Editing an antibody Fv against bacterial 8-oxo-dGTP diphosphatase

The target is a bacterial 8-oxo-dGTP diphosphatase, whose residues carry no prefix: MLPIIVTAAILREGETVLITRRPLQSKHGGLWEFPGGKLDPNETPQEGLRRELREELGIDSEVGDIFEVVYFRYPQTPVLILAYECRHLDGVIQNIEVSEHRWVPVTELHRYDILPADAPIIARLQR

The starting Fv, numbered sequentially along its heavy (H:) and light (L:) chains, is: VH: QVQLVQSGAELKKPGSSVKVSCKASGYNFNDLNINWVKQAPGQGLEWIGRILPISANTHYNQDFKDKATLTVDKSTNTAYMELSSLRSEDTAVYYCARGMLFTLDDWGQGTLVTVSS VL: DIQMTQSPSTLSASVGDRVTITCKASENIYPFLSWYQQKPGKAPKLLIYGASSLHTGVPSRFSGSGSGTDFTLTISSLQPDDFATYYCGQAYYEPGTFGQGTKVEVK

No experiment stands behind the structures or binding outcomes here; both are computed predictions.

The H:L101Y+L:Y49G mutant's affinity is estimated to be far lower than that of the parent sequence, meaning the best design so far. H:L101 lies against H110, I114 and I122, with a main-chain hydrogen bond to H110; the bulkier tyrosine loses that bond and I114. Glycine removes the ring with which L:Y49 contacts and hydrogen-bonds H110. Both edits disturb the hold on this histidine, so either could be responsible.

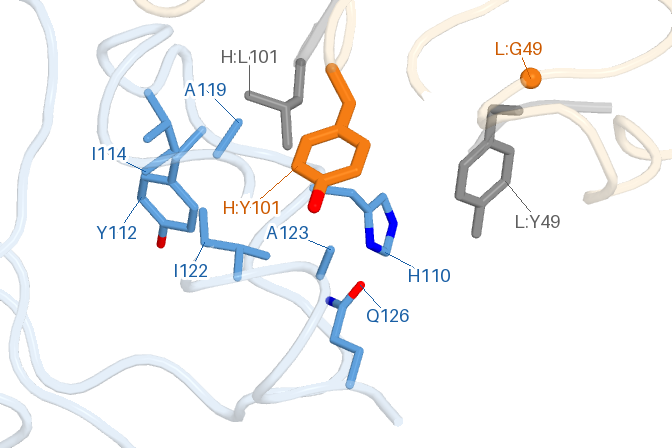
H:L101Y+L:Y49G near H110, I114 and I122, with old side chains gray, new ones orange and target residues blue. Only one of the repeated predictions is pictured each time, with dashes for its possible hydrogen bonds; only those that persist from model to model count as bonds in the text.

L:F32S seems, in the prediction, to hurt binding badly. The phenylalanine covers A119 and P120 on a target helix, whereas serine only grazes A119. The heavy chain is affected too: H:L101 lets go of H110, and H:F102 of P116. The ring probably both buries nonpolar surface and steadies the neighbouring CDR-H3.

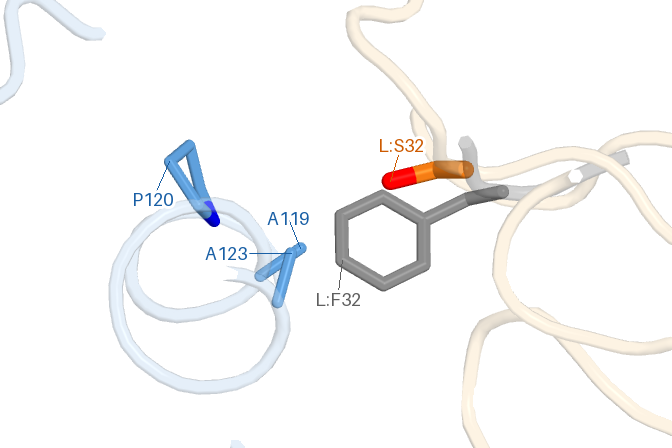
L:F32S beside A119, P120 and A123.

Predicted binding with H:D31G+L:Y93K worsens sharply. In the parent sequence, H:D31 forms a salt bridge with R21 and L:Y93 rests on F72. The mutant cannot be placed reliably on the target, so its contacts offer no explanation, though removing an acid and putting a charge beside a phenylalanine are both plausible costs.

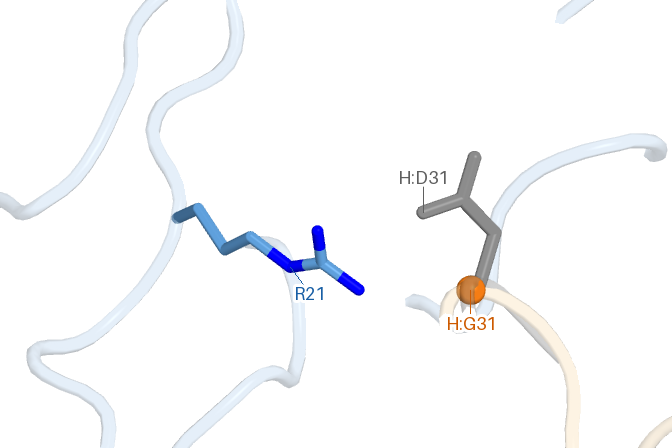
H:D31G near R21, with the mutant laid onto the parent sequence's pose.

Modeling suggests that, with H:N30D+H:L52N, the binder loses affinity. H:D30 gains a backbone hydrogen bond with R21, but the polar H:N52 merely skims G29, G30 and L31, where leucine sits firmly on G30. Hydrogen bonds from H:L101 to H110 and L:Y92 to P116 also disappear. These losses may outweigh the new bond.

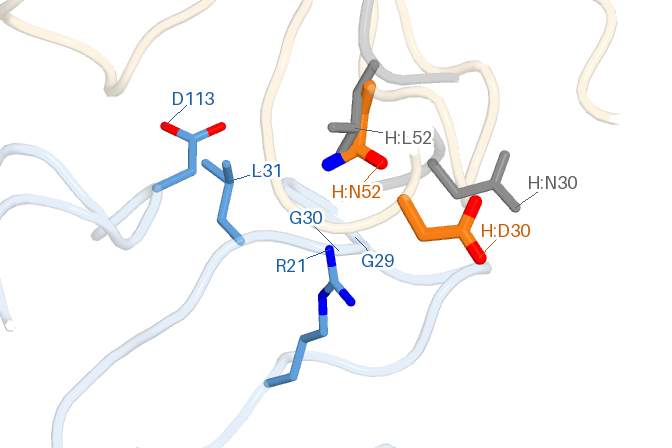
H:N30D+H:L52N with R21, G29, G30 and L31.

Introducing H:N30D+H:M100R lowers the computed affinity. This time H:D30 only brushes R21, as the asparagine does. Methionine at H:100 lies across H110 and R111, while arginine keeps only R111 and brings a positive charge close to it. Repulsion is a reasonable suspect, and the adjacent H:L101 again loses its bond to H110.

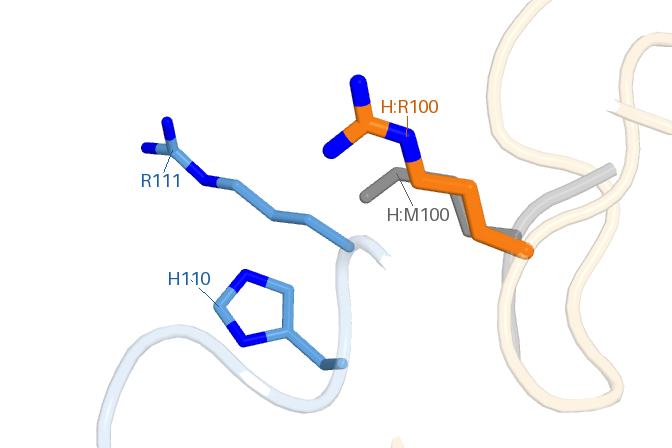
H:M100R beside H110 and R111.

Predicted affinity for the L:Y92I mutant stays about the same. Tyrosine contacts F72, P116 and P120 and hydrogen-bonds the P116 backbone; isoleucine trades all that for A119. Meanwhile H:L101 gains a main-chain bond to Y112, and H:F102 and L:F32 reach I122, which may compensate. The edit is not kept.

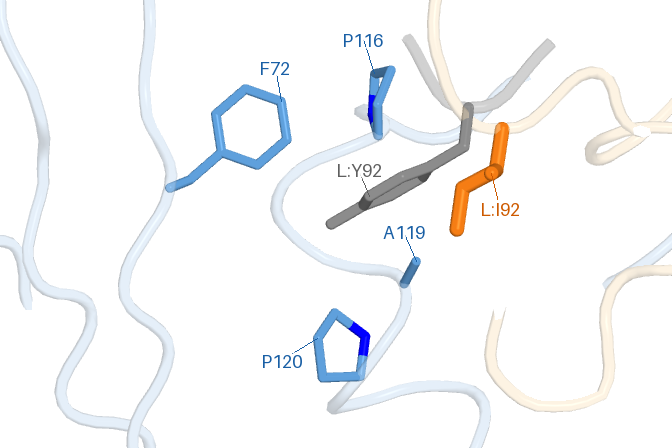
L:Y92I among F72, P116, A119 and P120.

The H:N30E+L:E27Y mutant's affinity is estimated to be lower than that of the parent sequence. H:E30 finds no lasting partner. L:E27 gives up its salt bridge with R73 for a tyrosine that hardly reaches Y71, and the hold of H:L101 and L:Y49 on H110 loosens. The lost charge pair may matter, but it is not tested alone.

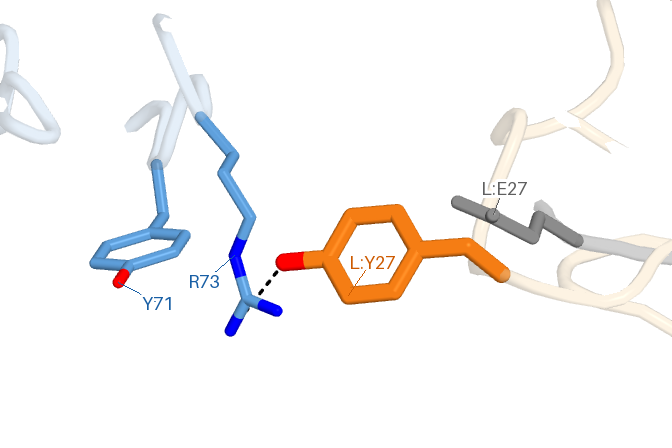
L:E27Y near Y71 and R73.

H:L52V+H:P53V seems to help binding in the model. Valine at H:52 stays nonpolar and meets L31 as well as G30. Neither residue at H:53 holds the target, so any effect there is presumably through the shape of CDR-H2. H:N30 gains a backbone hydrogen bond with R21, while the H:D31 salt bridge and the L:Y92 bond to P116 go, suggesting that neither is indispensable. This mutant becomes the parent sequence.

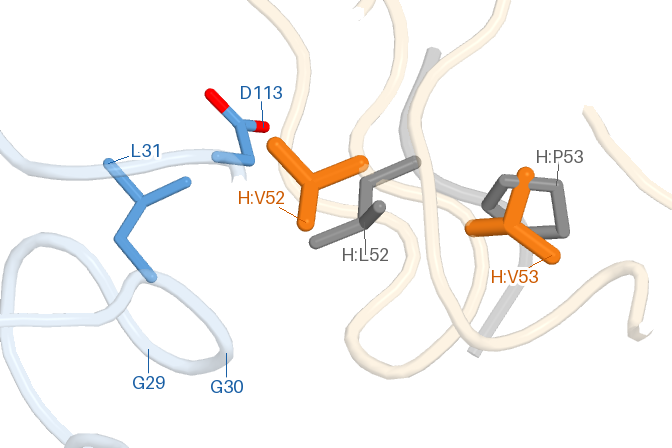
H:L52V+H:P53V beside G29, G30 and L31.

Computed binding with H:M100R+L:A91G worsens. Position L:91 has no stable target contact either way. The arginine retains both H110 and R111 here, but its charge is again close to R111, and again H:L101 loses its bond to H110. The same pattern with different partner edits points toward the arginine without isolating it.

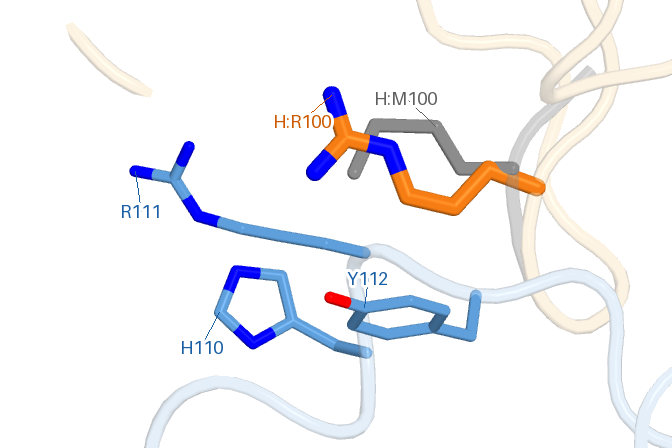
H:M100R with H110, R111 and Y112.

Modeling suggests that, with H:F102Y+L:Y93L, the binder roughly retains its affinity. The new hydroxyl at H:102 bonds to the backbone of I114 and L115 while the ring stays on P116 and A119. Leucine at L:93 still covers F72, but L:Y92 slips off F72 and P120. Gains and losses apparently cancel, and the parent sequence stands.

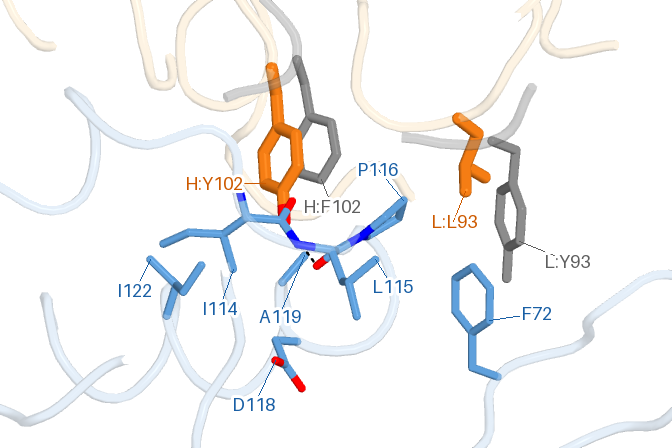
H:F102Y+L:Y93L with F72, I114, L115 and P116.

Introducing H:N57Q raises the predicted affinity. Asparagine hydrogen-bonds the backbone of G29; glutamine, a methylene longer, reaches the backbone of S26 and H28. The same amide with more reach probably fits the exposed peptide groups of this target loop better. Here the gain belongs to a single edit, and it is carried forward.

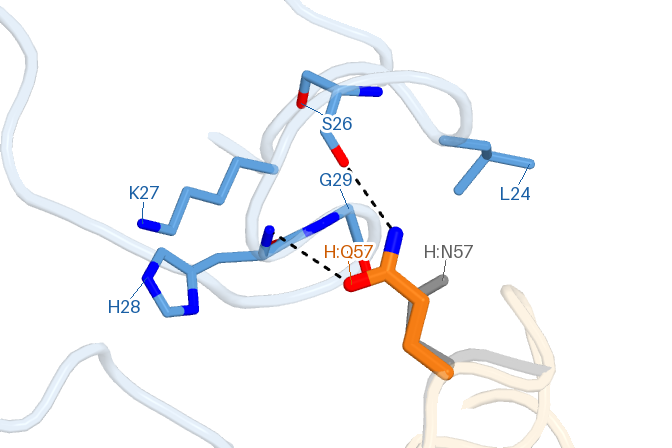
H:N57Q beside S26, K27, H28 and G29.

Predicted affinity for the H:I54V mutant is essentially unchanged. Valine leans on R21 and L24 just as isoleucine does, so the extra carbon appears to contribute little. The parent sequence keeps isoleucine.

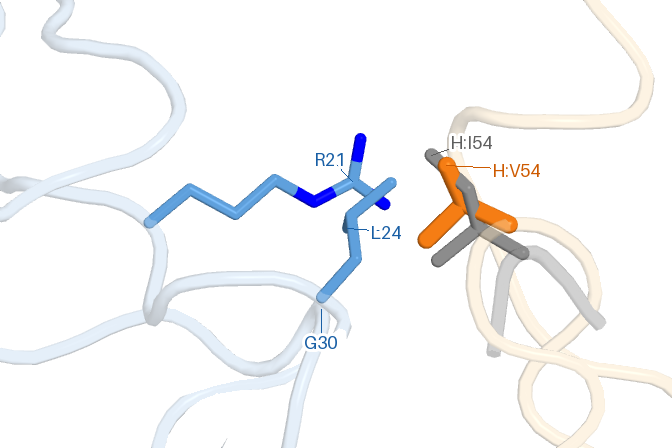
H:I54V against R21 and L24.

The L:I29L+L:Y92L mutant's affinity is estimated to be higher than that of the parent sequence. Position L:29 stays off the target. Leucine at L:92 keeps P116 and A119 but releases F72 and P120, while L:F32 shifts from P120 to I122 and A123, and H:Q57 settles against H28. A smaller side chain may let the light chain seat better on the helix, but isoleucine at L:92 brings no gain in the earlier background, so leucine's shape or an indirect effect of L:L29 may matter. Both edits are kept.

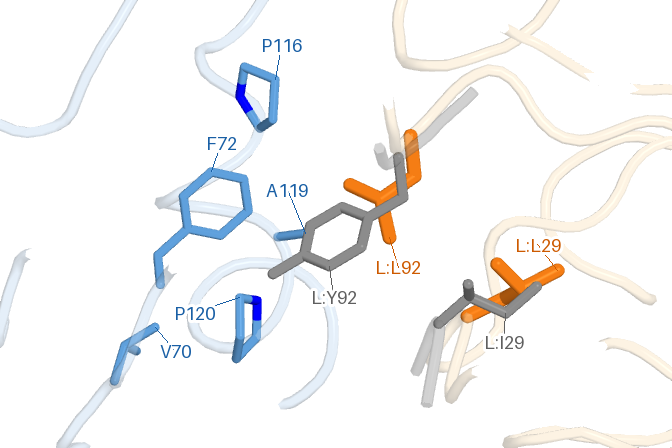
L:I29L+L:Y92L with F72, P116, A119 and P120.

H:L101V+L:L92W seems, by computation, to hurt binding severely. Tryptophan recovers F72, P120 and the hydrogen bond to P116. The shorter, branched valine, however, keeps only its contact with H110, losing I114, I122 and the main-chain bonds to H110 and Y112. The likeliest reading is that broader contact at L:92 cannot replace the leucine's fit, though tryptophan could carry its own cost.

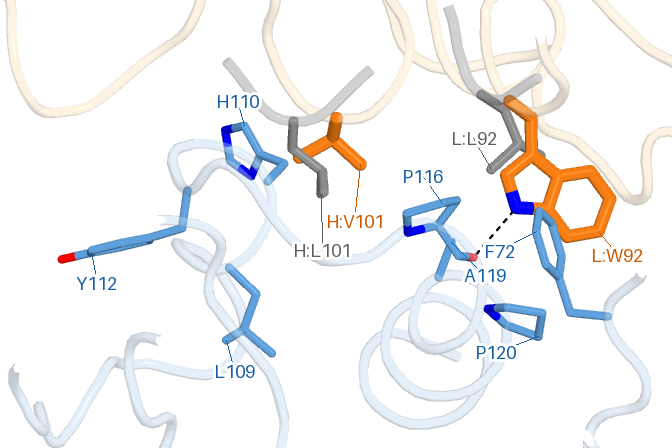
H:L101V+L:L92W with F72, H110, Y112 and P116.

Predicted binding with H:H59Q+H:F102A holds. H:H59 has only a glancing contact with H28 to lose. Alanine at H:102, though, abandons L115, P116 and A119, and the light chain loses some contact with A119 and I122. The contacts do not explain why this costs so little. Neither edit is adopted.

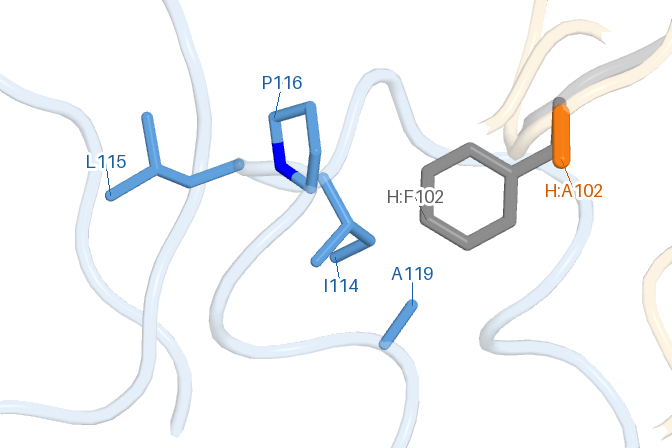
H:F102A near L115, P116 and A119.

Modeling suggests that, with H:D31A+H:S55R, the binder loses a great deal of affinity. H:A31 lacks the aspartate's backbone hydrogen bond with R21. Arginine at H:55 lies on L24 and G29 but loses serine's bond to the G29 backbone, and H:Q57 loses its bonds to S26 and H28. The large side chain may disrupt the fit to this loop, although the edits cannot be separated.

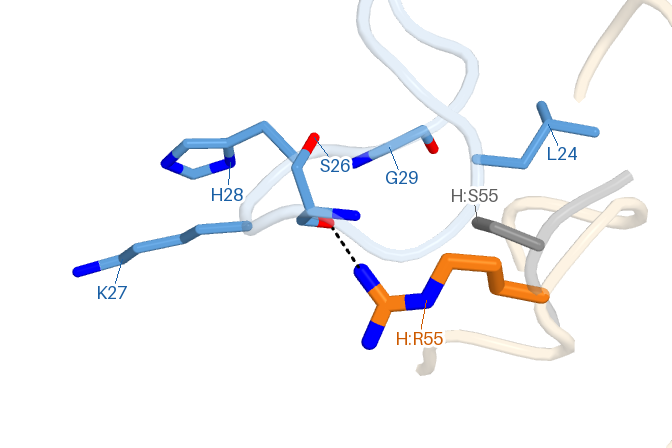
H:S55R beside L24, S26, H28 and G29.

The best design carries H:L52V+H:P53V+H:N57Q+L:I29L+L:Y92L, has a confidently modelled interface, and is predicted to bind far better than the start: VH: QVQLVQSGAELKKPGSSVKVSCKASGYNFNDLNINWVKQAPGQGLEWIGRIVVISAQTHYNQDFKDKATLTVDKSTNTAYMELSSLRSEDTAVYYCARGMLFTLDDWGQGTLVTVSS VL: DIQMTQSPSTLSASVGDRVTITCKASENLYPFLSWYQQKPGKAPKLLIYGASSLHTGVPSRFSGSGSGTDFTLTISSLQPDDFATYYCGQALYEPGTFGQGTKVEVK

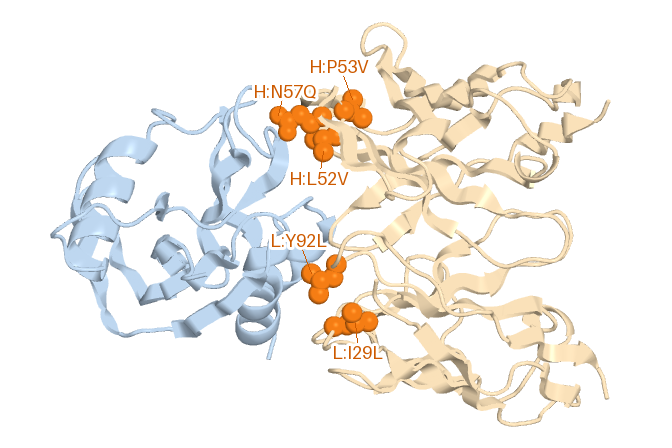
The final complex, with the target pale blue, the binder pale orange and side chains that differ from the start as orange spheres.

The predictions favor a binder that covers the target from H110 to A123 with well-fitted nonpolar side chains. Leucine at H:101 appears central, touching H110, I114 and I122 while its main chain pairs with H110 and Y112, supported by an uncharged H:M100 and by L:Y49. The clearest single-edit evidence is for phenylalanine over serine at L:32. Leucine serves at L:92, in company with L:L29, and either tyrosine or leucine at L:93 can cover F72. H:102 looks tolerant despite its contacts.

Along R21 to L31, the predictions favor hydrogen bonds to the target's backbone, from glutamine at H:57 and a small serine at H:55, with aliphatic residues at H:52 and H:54. On the weaker evidence of paired edits, they favor keeping H:D31 and L:E27, and disfavor resizing H:L101 or placing positive charge at H:100, H:55 or L:93. Added contacts alone do not ensure a predicted gain, and every mutant seen to lose the main-chain bond between H:L101 and H110 is predicted to bind more weakly.